# Substitutions in a minibinder against a DUF3299 protein

A phenylalanine in one loop of the target draws side chains from two binder helices around its ring. The target is a DUF3299 domain-containing protein from Betaproteobacteria, and the minibinder has 85 residues. All structures and binding outcomes here are computed, and none is measured.

Target: MTTRRQVLRAGMLALGAPCAGIALAVDDAAPLRFADLYVGATFQEGVGAGPELKLSAKALALSGRRVTIVGFMDGILPRDGMYFMLIKEPSFLCPFHTVSFDWAGFVPIFVARPVEYVDGPVRVTGRFEAGRKTDEMGLVSHVRIYDAQLTRAR

Starting binder: PTAEELLANYDNMSPQEFEEAALDIVDDDVPKEDLREIIKLLVEKLGPENPVFQRFLMVAMSTDDLEMIRKVIRMLAEEAEKENQ

Co-folded model of the target and the binder:
Amino acid sequence: MTTRRQVLRAGMLALGAPCAGIALAVDDAAPLRFADLYVGATFQEGVGAGPELKLSAKALALSGRRVTIVGFMDGILPRDGMYFMLIKEPSFLCPFHTVSFDWAGFVPIFVARPVEYVDGPVRVTGRFEAGRKTDEMGLVSHVRIYDAQLTRAR
Amino acid sequence: PTAEELLANYDNMSPQEFEEAALDIVDDDVPKEDLREIIKLLVEKLGPENPVFQRFLMVAMSTDDLEMIRKVIRMLAEEAEKENQ
Repeated sequence: MTTRRQVLRAGMLALGAPCAGIALAVDDAAPLRFADLYVGATFQEGVGAGPELKLSAKALALSGRRVTIVGFMDGILPRDGMYFMLIKEPSFLCPFHTVSFDWAGFVPIFVARPVEYVDGPVRVTGRFEAGRKTDEMGLVSHVRIYDAQLTRAR
Repeated sequence: PTAEELLANYDNMSPQEFEEAALDIVDDDVPKEDLREIIKLLVEKLGPENPVFQRFLMVAMSTDDLEMIRKVIRMLAEEAEKENQ
């Protein structure tokens, strides 16, 4: 008698919960574009400082939330495949091409599983953070995406 | 100087002094991880807010090719010279 009730409870719980959870995860990602990241490049001339970088109101509001963004994989992947830069425009596979490379053109991506290079546009979905941070490798970023999943986009 | 001496003394060096010392030892028999640490410190001294320097740091952390890691040091020095013009 007790064992049959326990089995029925477990079966009922399994039937009711999993479907709803899966659907909700997909619906939560807010669209994000590279143009949404910063309030244009701000440059203060005459003081010897470099350009002033200002996060947009939308980027600040999305910090801590799931986002989805389309871009291209930078051709240089980390040795473990757990980190890459998502860039606004396709790159050549020369790691030292620096023309037009600026903060507004890339987002560091920390993936949930190791990735291999994908040629062409990709969609990244994950937890967005905005604000200056230095990681353990000494890499500085002003925006980044954690726990990311990557799919091919068209 | 050795890589060990450079890493021990970096706090007391100007950005230019550290850059010159890094270039002096770049072709020596230096472990890759010491070269990566030198690159990290070089970017900190030259300007961690420069996105080009951050890209070069990412290259050094992503490759196991010794000659590529050495090239990052040379490219950082070259890019820093352009910034001073």

That phenylalanine is the target's F96, flanked by the binder's helices 4 and 5. Helix 4 also meets the target's W103 and strand residues Y83, M85 and G138 to V140. The target's D74, R79 and R132 form salt bridges with the binder. Each trial alters the template, meaning the best design so far, and substitutions always name binder residues.

## Trial 1: P51->A

The binder's P51, in helix 4, rests against the target's F101, D102, W103 and F106. For the P51->A variant, the predicted strength of binding holds about steady.

Alanine keeps all of these but F101, while nearby binder contacts with the target's T98 and P95 backbone drop away. A small nonpolar side chain seems sufficient here. The template is unchanged.

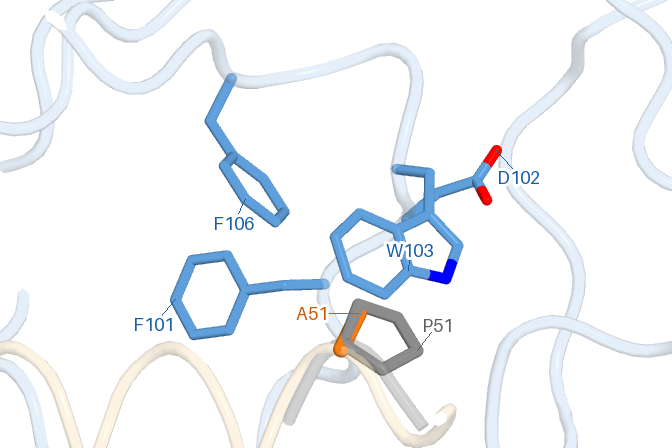
P51->A beside the target's F101, D102, W103 and F106, with the old side chain gray, the new one orange and target residues blue. The close-ups each come from a single predicted structure, whose polar contacts are dashed; the discussion ignores those that don't recur across predictions.

## Trial 2: K71->Q

K71, in helix 5, lies against the target's F96. Predicted binding after K71->Q is about the same.

Glutamine still touches the ring, and the binder's M58 picks up the target's L139. The contact probably relies on the side chain's methylene groups more than its charge. The template keeps lysine.

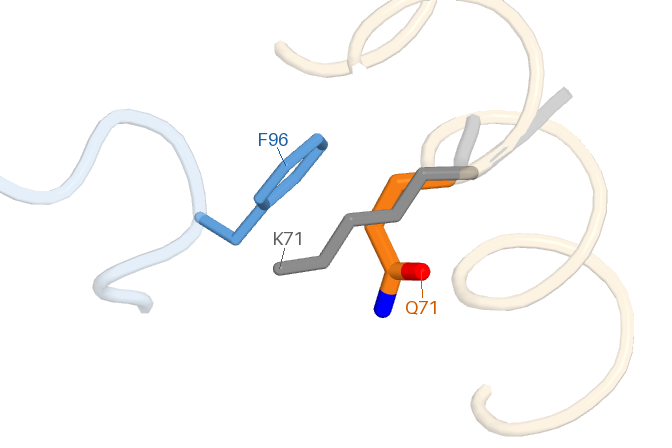
K71->Q next to the target's F96.

## Trial 3: M61->Q

M61, in helix 4, meets the target's M137. The M61->Q variant is modelled to bind about as tightly as the template.

Glutamine, similar in length, preserves that contact. The binder's K40 gains a hydrogen bond to the target's E136 backbone, while contacts with the target's T98 and I76 are lost. Position 61 appears to tolerate a polar tip, but the substitution is not kept.

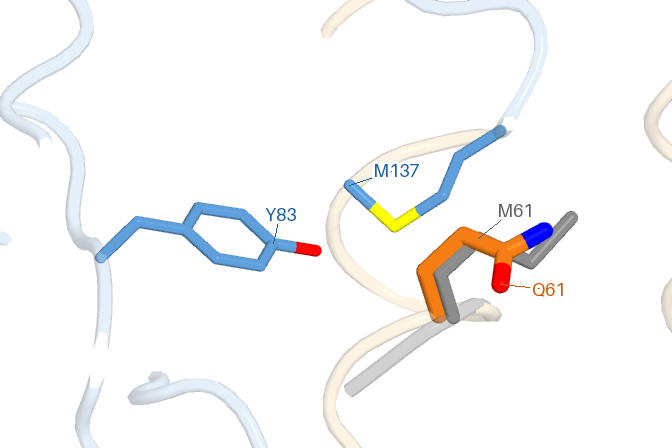
M61->Q with the target's Y83 and M137.

## Trial 4: E33->S/P48->R/K71->L

E33, in helix 3, forms a salt bridge with the target's R79. The loop residue P48 grazes the target's W103, R132 and V140, and K71 leans on its F96. Introducing E33->S/P48->R/K71->L decreases the binder's predicted affinity.

Serine gives up the salt bridge. The new arginine hydrogen-bonds to the target's T134 but brings positive charge close to its R132, while leucine stays on F96. Either electrostatic change could be costly, though none of the three is isolated. The template stands.

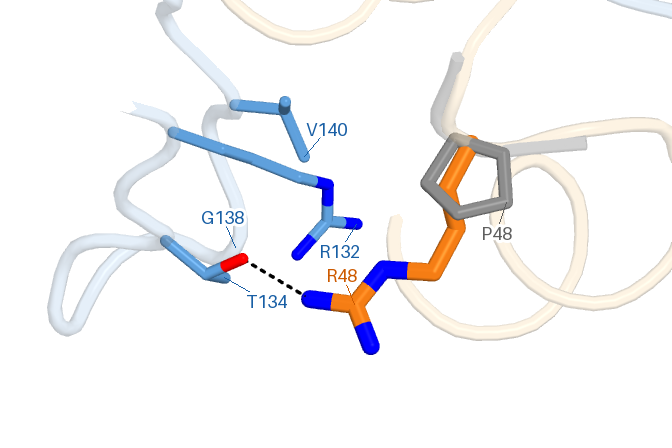
P48->R among the target's R132, T134, G138 and V140.

## Trial 5: E83->Q

The binder's E83, in helix 5, has no lasting contact with the target. In the model, E83->Q is roughly affinity-neutral.

Glutamine makes no steady contact either, so this charge is probably too remote to matter. The template retains glutamate.

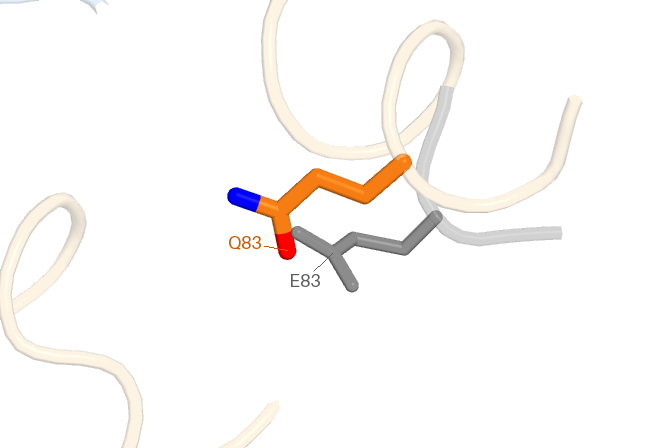
E83->Q, with no target residue near enough to be drawn.

## Trial 6: E49->D

E49, in the loop before helix 4, lies along the target's R132 and forms a salt bridge with it. It also hydrogen-bonds to the target's H142 and, through the backbone, to W103. The prediction places E49->D about level with the template.

Aspartate keeps the salt bridge and the W103 bond, but loses the H142 bond and the packing against R132. The binder's K40 again reaches the target's E136 backbone. Charge seems more important than length at position 49. The template stays as it is.

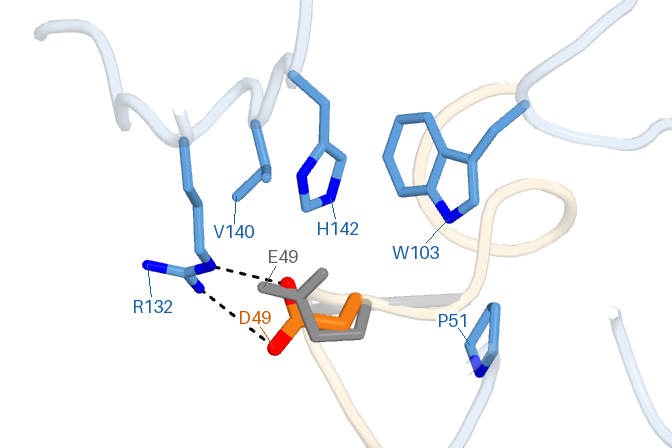
E49->D with the target's W103, R132, V140 and H142.

## Trial 7: R36->H/E49->L/D64->G

R36, in helix 3, sits near the like-charged R79 of the target. The binder's loop residues E49 and D64 form salt bridges with the target's R132 and R79, respectively. For the R36->H/E49->L/D64->G variant, the predicted strength of binding shrinks sharply.

The binder adopts a different pose. Histidine and glycine make no steady contacts, and the backbone of L49 pairs with that of the target's G138 and V140. Removing both acids plausibly unmoors the original arrangement, although individual effects cannot be separated. The variant is dropped.

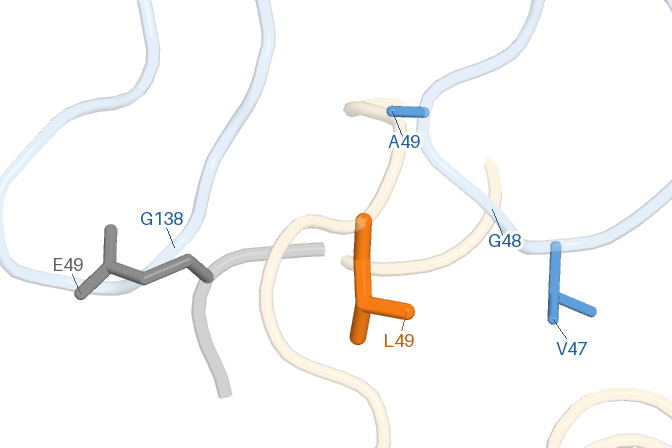
E49->L near the target's V47, G48, A49 and G138, with the old binder laid onto the new pose.

## Trial 8: Q54->N

Q54, in helix 4, nestles against the target's W103, L139 and V140 and hydrogen-bonds to the V140 backbone. Modelled binding after Q54->N is essentially unchanged.

Asparagine reproduces all of these interactions, suggesting that a neutral amide of either length suits this strand. Elsewhere, the binder's M58 gains the target's L139, while its V52 and F56 lose the target's T98. Glutamine remains in the template.

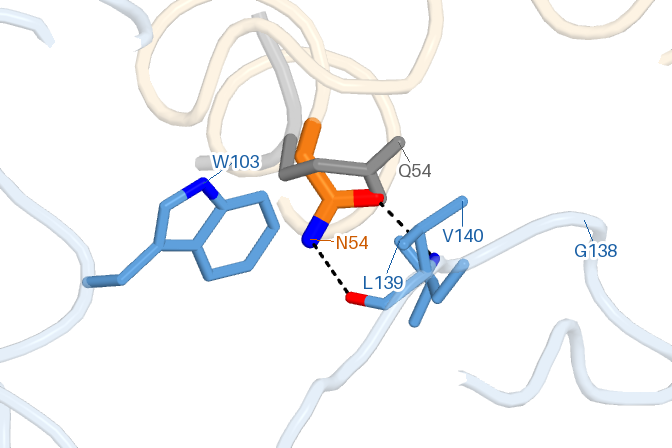
Q54->N against the target's W103, G138, L139 and V140.

## Trial 9: R36->W/K71->L/M75->V

R36 lies near the target's R79, while K71 and M75, both in helix 5, touch its F96. The R36->W/K71->L/M75->V variant is predicted to bind far less tightly than the template.

The model finds no reliable placement for the binder, so contacts cannot explain the result. Tryptophan adds considerable bulk, and valine is shorter and less favorable in a helix than methionine, but these are only possible causes. None of the substitutions is kept.

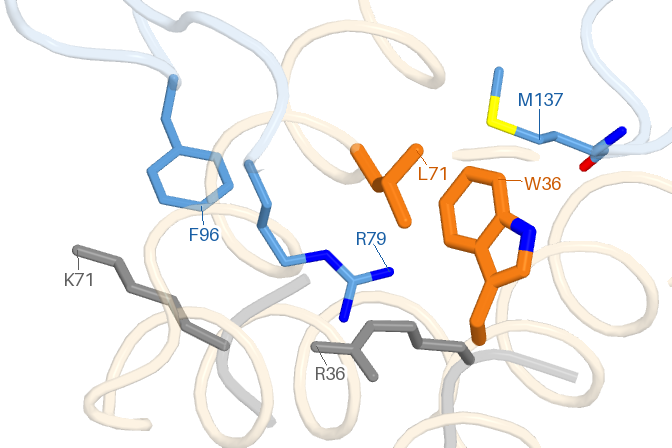
K71->L and R36->W laid onto the template's pose, with the target's R79, F96 and M137.

## Trial 10: E49->Q/M68->I/V72->L

E49 pairs with the target's R132. In helix 5, M68 touches the target's P95 and F96, and V72 touches F96. Introducing E49->Q/M68->I/V72->L lowers the computed affinity.

Glutamine retains the hydrogen bonds to the target's W103 and H142 but cannot form the salt bridge. Both new helix 5 residues contact F96, though isoleucine misses P95, and the binder's F56 loses the ring. The missing charge, the altered packing or both may be responsible. The template carries on.

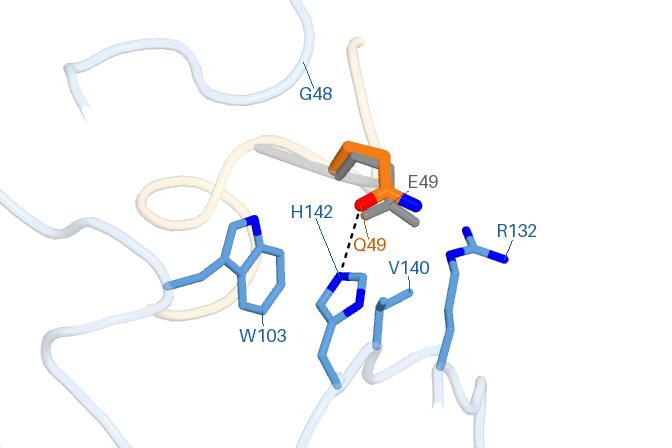
E49->Q with the target's W103, R132, V140 and H142.

## Trial 11: K40->L/R55->K/L57->R

K40, in helix 3, brushes the target's E136, M137 and G138. In helix 4, R55 forms a salt bridge with the target's D74, hydrogen-bonds to its P95 backbone and touches its F101, while L57 covers its G138 and L139. For the complex, K40->L/R55->K/L57->R is predicted to be strongly affinity-reducing.

Leucine settles on the target's M137 and G138. Lysine keeps the interactions of R55 and adds the target's M85 and H97 backbone. Arginine stays on G138 and L139 and hydrogen-bonds to the M137 backbone. These contacts do not explain the loss, although placing a charge on a nonpolar patch may carry a desolvation cost. The template is retained.

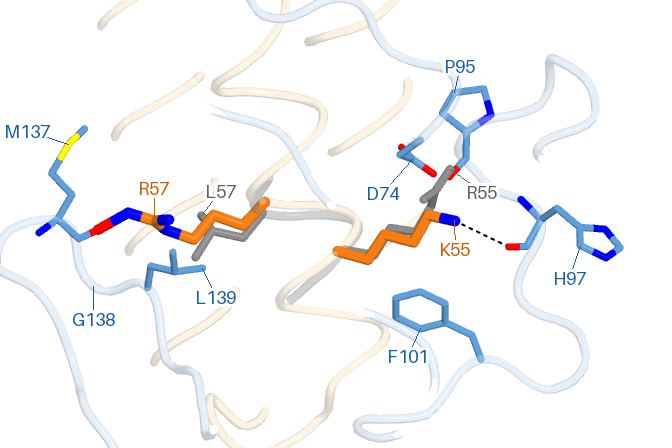
R55->K and L57->R with the target's D74, P95, H97, F101, M137, G138 and L139.

## Trial 12: Q54->E

The amide side chain of Q54 sits among the target's W103, L139 and V140, where the residue hydrogen-bonds to the V140 backbone. The prediction places Q54->E far below the template.

No dependable pose emerges. Glutamate has nearly the shape of glutamine, but it is charged and its side chain cannot donate a hydrogen bond. Since asparagine is tolerated, the likely problem is a carboxylate among nonpolar groups and backbone carbonyls. Glutamine stays.

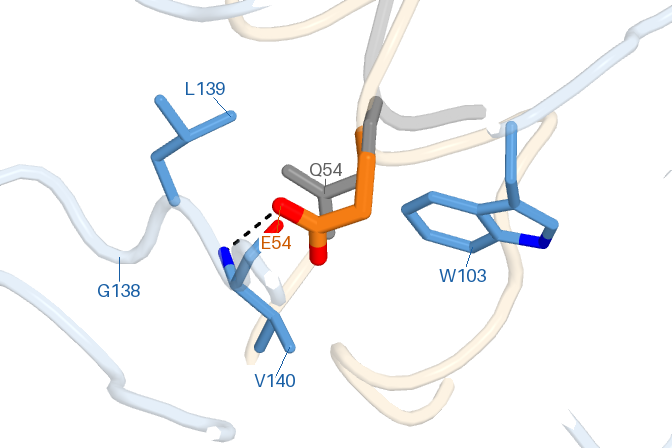
Q54->E with the target's W103, G138, L139 and V140.

## Trial 13: E49->R

E49 offers a negative charge to the target's R132 and hydrogen-bonds with its W103 and H142. For the E49->R variant, the computed strength of binding falls.

Arginine keeps the backbone bond to W103 and still lies along R132, but the H142 bond is gone and the salt bridge becomes a pairing of like charges. This single substitution supports a preference for an acid here, and the template keeps one.

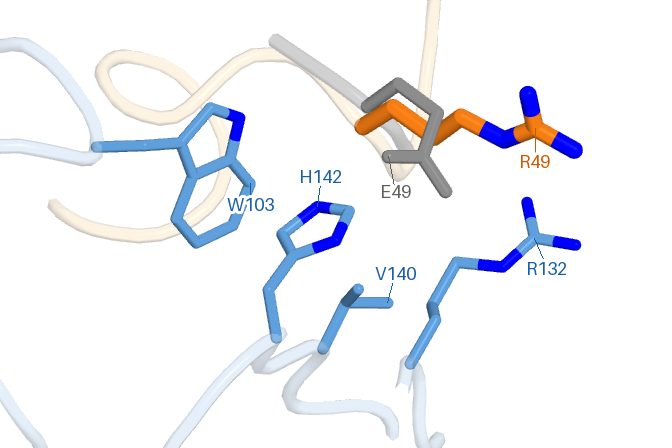
E49->R beside the target's W103, R132, V140 and H142.

## Trial 14: M58->F

M58, midway along helix 4, reaches a hydrophobic patch formed by the target's I76, Y83 and M85. Predicted binding after M58->F is stronger.

Phenylalanine keeps those partners and extends to the target's P78, F84 and L139. The broad, rigid ring probably fills the patch more completely than flexible methionine does. This variant becomes the template.

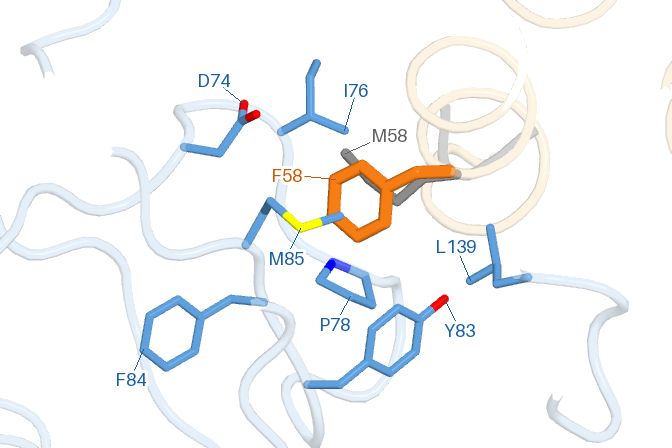
M58->F among the target's I76, P78, Y83, F84, M85 and L139.

## Trial 15: E20->D/F56->Y/K71->Q

E20, in helix 2, makes no steady contact with the target, while F56 in helix 4 and K71 in helix 5 both touch its F96. The E20->D/F56->Y/K71->Q variant is expected to bind about as tightly as the template.

Aspartate stays off the interface, and glutamine remains on the ring. Tyrosine preserves the aromatic contact and adds a hydrogen bond to the F96 backbone, which may only repay the water its hydroxyl gives up. The template remains the M58->F design.

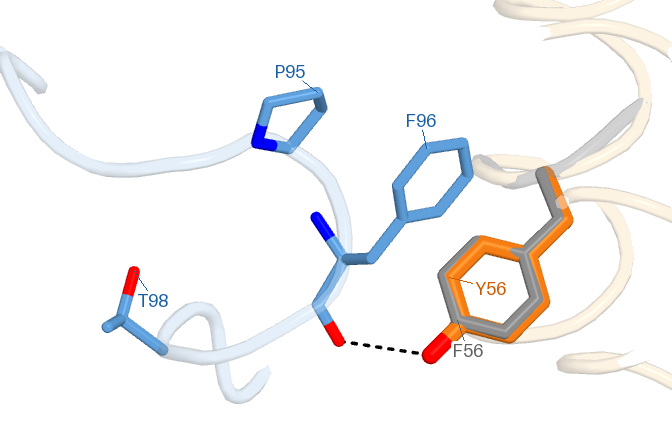
F56->Y with the target's P95, F96 and T98.

## Trial 16: Q54->F/L57->M/D64->I

In this template, Q54 touches the target's W103 and V140 and hydrogen-bonds to the V140 backbone. L57 covers the target's G138 and L139, and D64 rests against its R79. Introducing Q54->F/L57->M/D64->I decreases the modelled affinity.

The pose shifts. The new phenylalanine meets the target's M85, F96, F101, W103, F106 and L139, but the V140 hydrogen bond disappears. Methionine keeps only L139, isoleucine scarcely reaches R79, and the binder's E33 loses its salt bridge to that arginine. Added hydrophobic contact apparently fails to offset the lost polar interactions, though no substitution can be singled out. The variant is set aside.

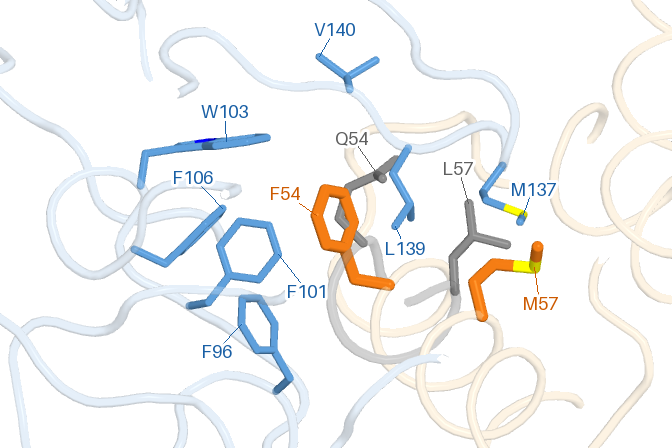
Q54->F and L57->M with the target's F96, F101, W103, F106, M137, L139 and V140.

## Trial 17: E49->D/V59->I/S62->A

E49 forms its salt bridge with the target's R132 and hydrogen-bonds to its G48, W103 and H142. In helix 4, V59 touches the target's P95, and S62 shares a backbone hydrogen bond with its R79. In the model, E49->D/V59->I/S62->A is affinity-enhancing.

Aspartate retains only the salt bridge. Isoleucine reaches the target's F96 as well as P95, and alanine keeps the backbone bond while touching the target's P78. The binder's K40 and Q54 gain hydrogen bonds to the target's E136 and G138 backbones, respectively. Since E49->D alone is neutral on the earlier template, closer packing at 59 and 62 is a plausible cause, but neither is tested separately. All three enter the template.

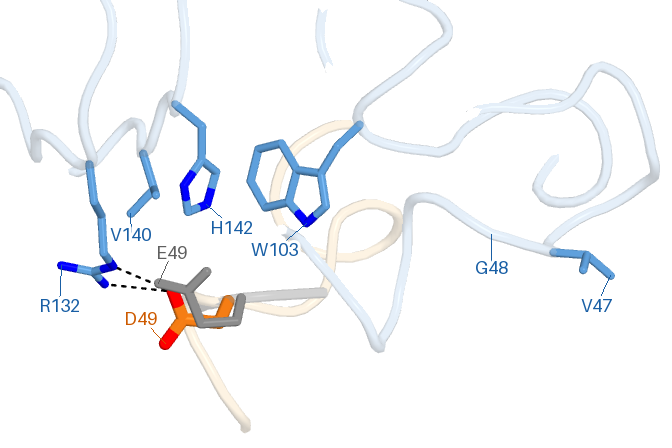
E49->D near the target's G48, W103, R132, V140 and H142.

## Trial 18: R36->E/Q54->Y/E79->N

R36 sits near the target's R79, and the binder's own E79, in helix 5, has no steady contact. Q54 lies against the target's W103, L139 and V140 and hydrogen-bonds to the G138 and V140 backbones. The prediction puts R36->E/Q54->Y/E79->N far below the template.

Neither the glutamate nor the asparagine finds a lasting partner. Tyrosine spreads onto the target's M85, F106 and P108 but loses both hydrogen bonds, and the binder's K40 and L57 come away from the target's G138. As in trial 16, a ring at 54 may disturb the fit along the strand, though it is not isolated here either. The template is unchanged.

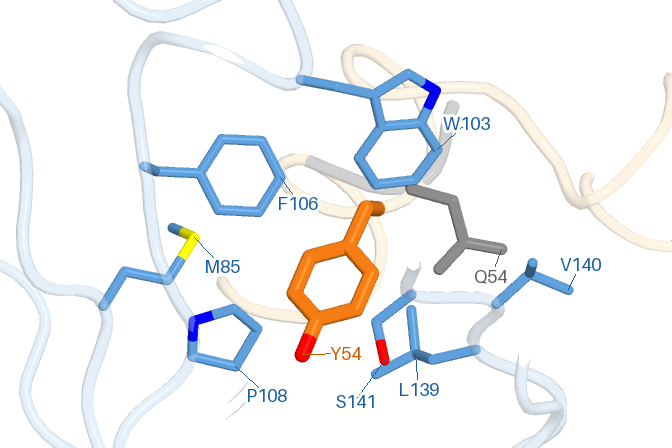
Q54->Y among the target's M85, W103, F106, P108, L139 and V140.

## The resulting design

The best design comes from trial 17 and carries E49->D/M58->F/V59->I/S62->A. It is predicted to bind far more strongly than the starting binder, with a confidently modelled interface.

Final binder: PTAEELLANYDNMSPQEFEEAALDIVDDDVPKEDLREIIKLLVEKLGPDNPVFQRFLFIAMATDDLEMIRKVIRMLAEEAEKENQ

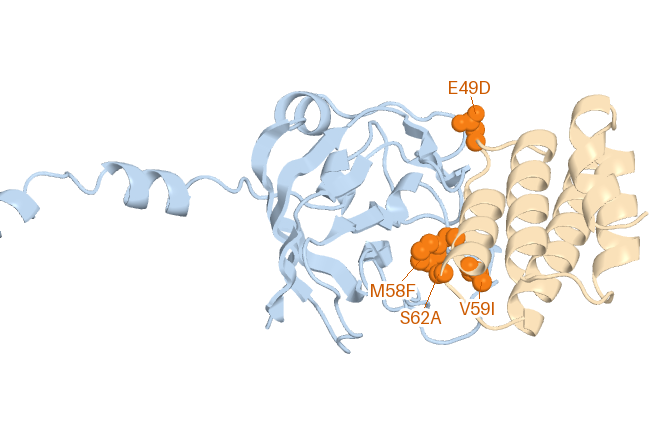
The final complex, with the target pale blue, the binder pale orange and side chains that differ from the start as orange spheres.

## What the predictions favor

Helix 4 carries most of the interface. The predictions favor phenylalanine at binder position 58, against the target's I76, P78, Y83 and M85. They favor a neutral amide at 54, where it can hydrogen-bond to the target's strand backbone, and an acid at 49, opposite the target's R132. Isoleucine at 59 and alanine at 62 are supported only as a group with aspartate at 49.

The best design surrounds the target's F96 with F56, I59, M68, K71, V72 and M75. It also keeps R55 paired with the target's D74, and L57 over the target's G138 and L139. Alanine at binder position 51 and glutamine at 61, 71 or 83 make little predicted difference.

The clearest things to avoid are glutamate at 54 and arginine at 49, each unfavorable on its own. Aromatic rings at 54, arginine at 48 or 57, leucine at 71 and removal of the acids facing the target's R79 all accompany weaker predicted binding, but only in combination with other substitutions.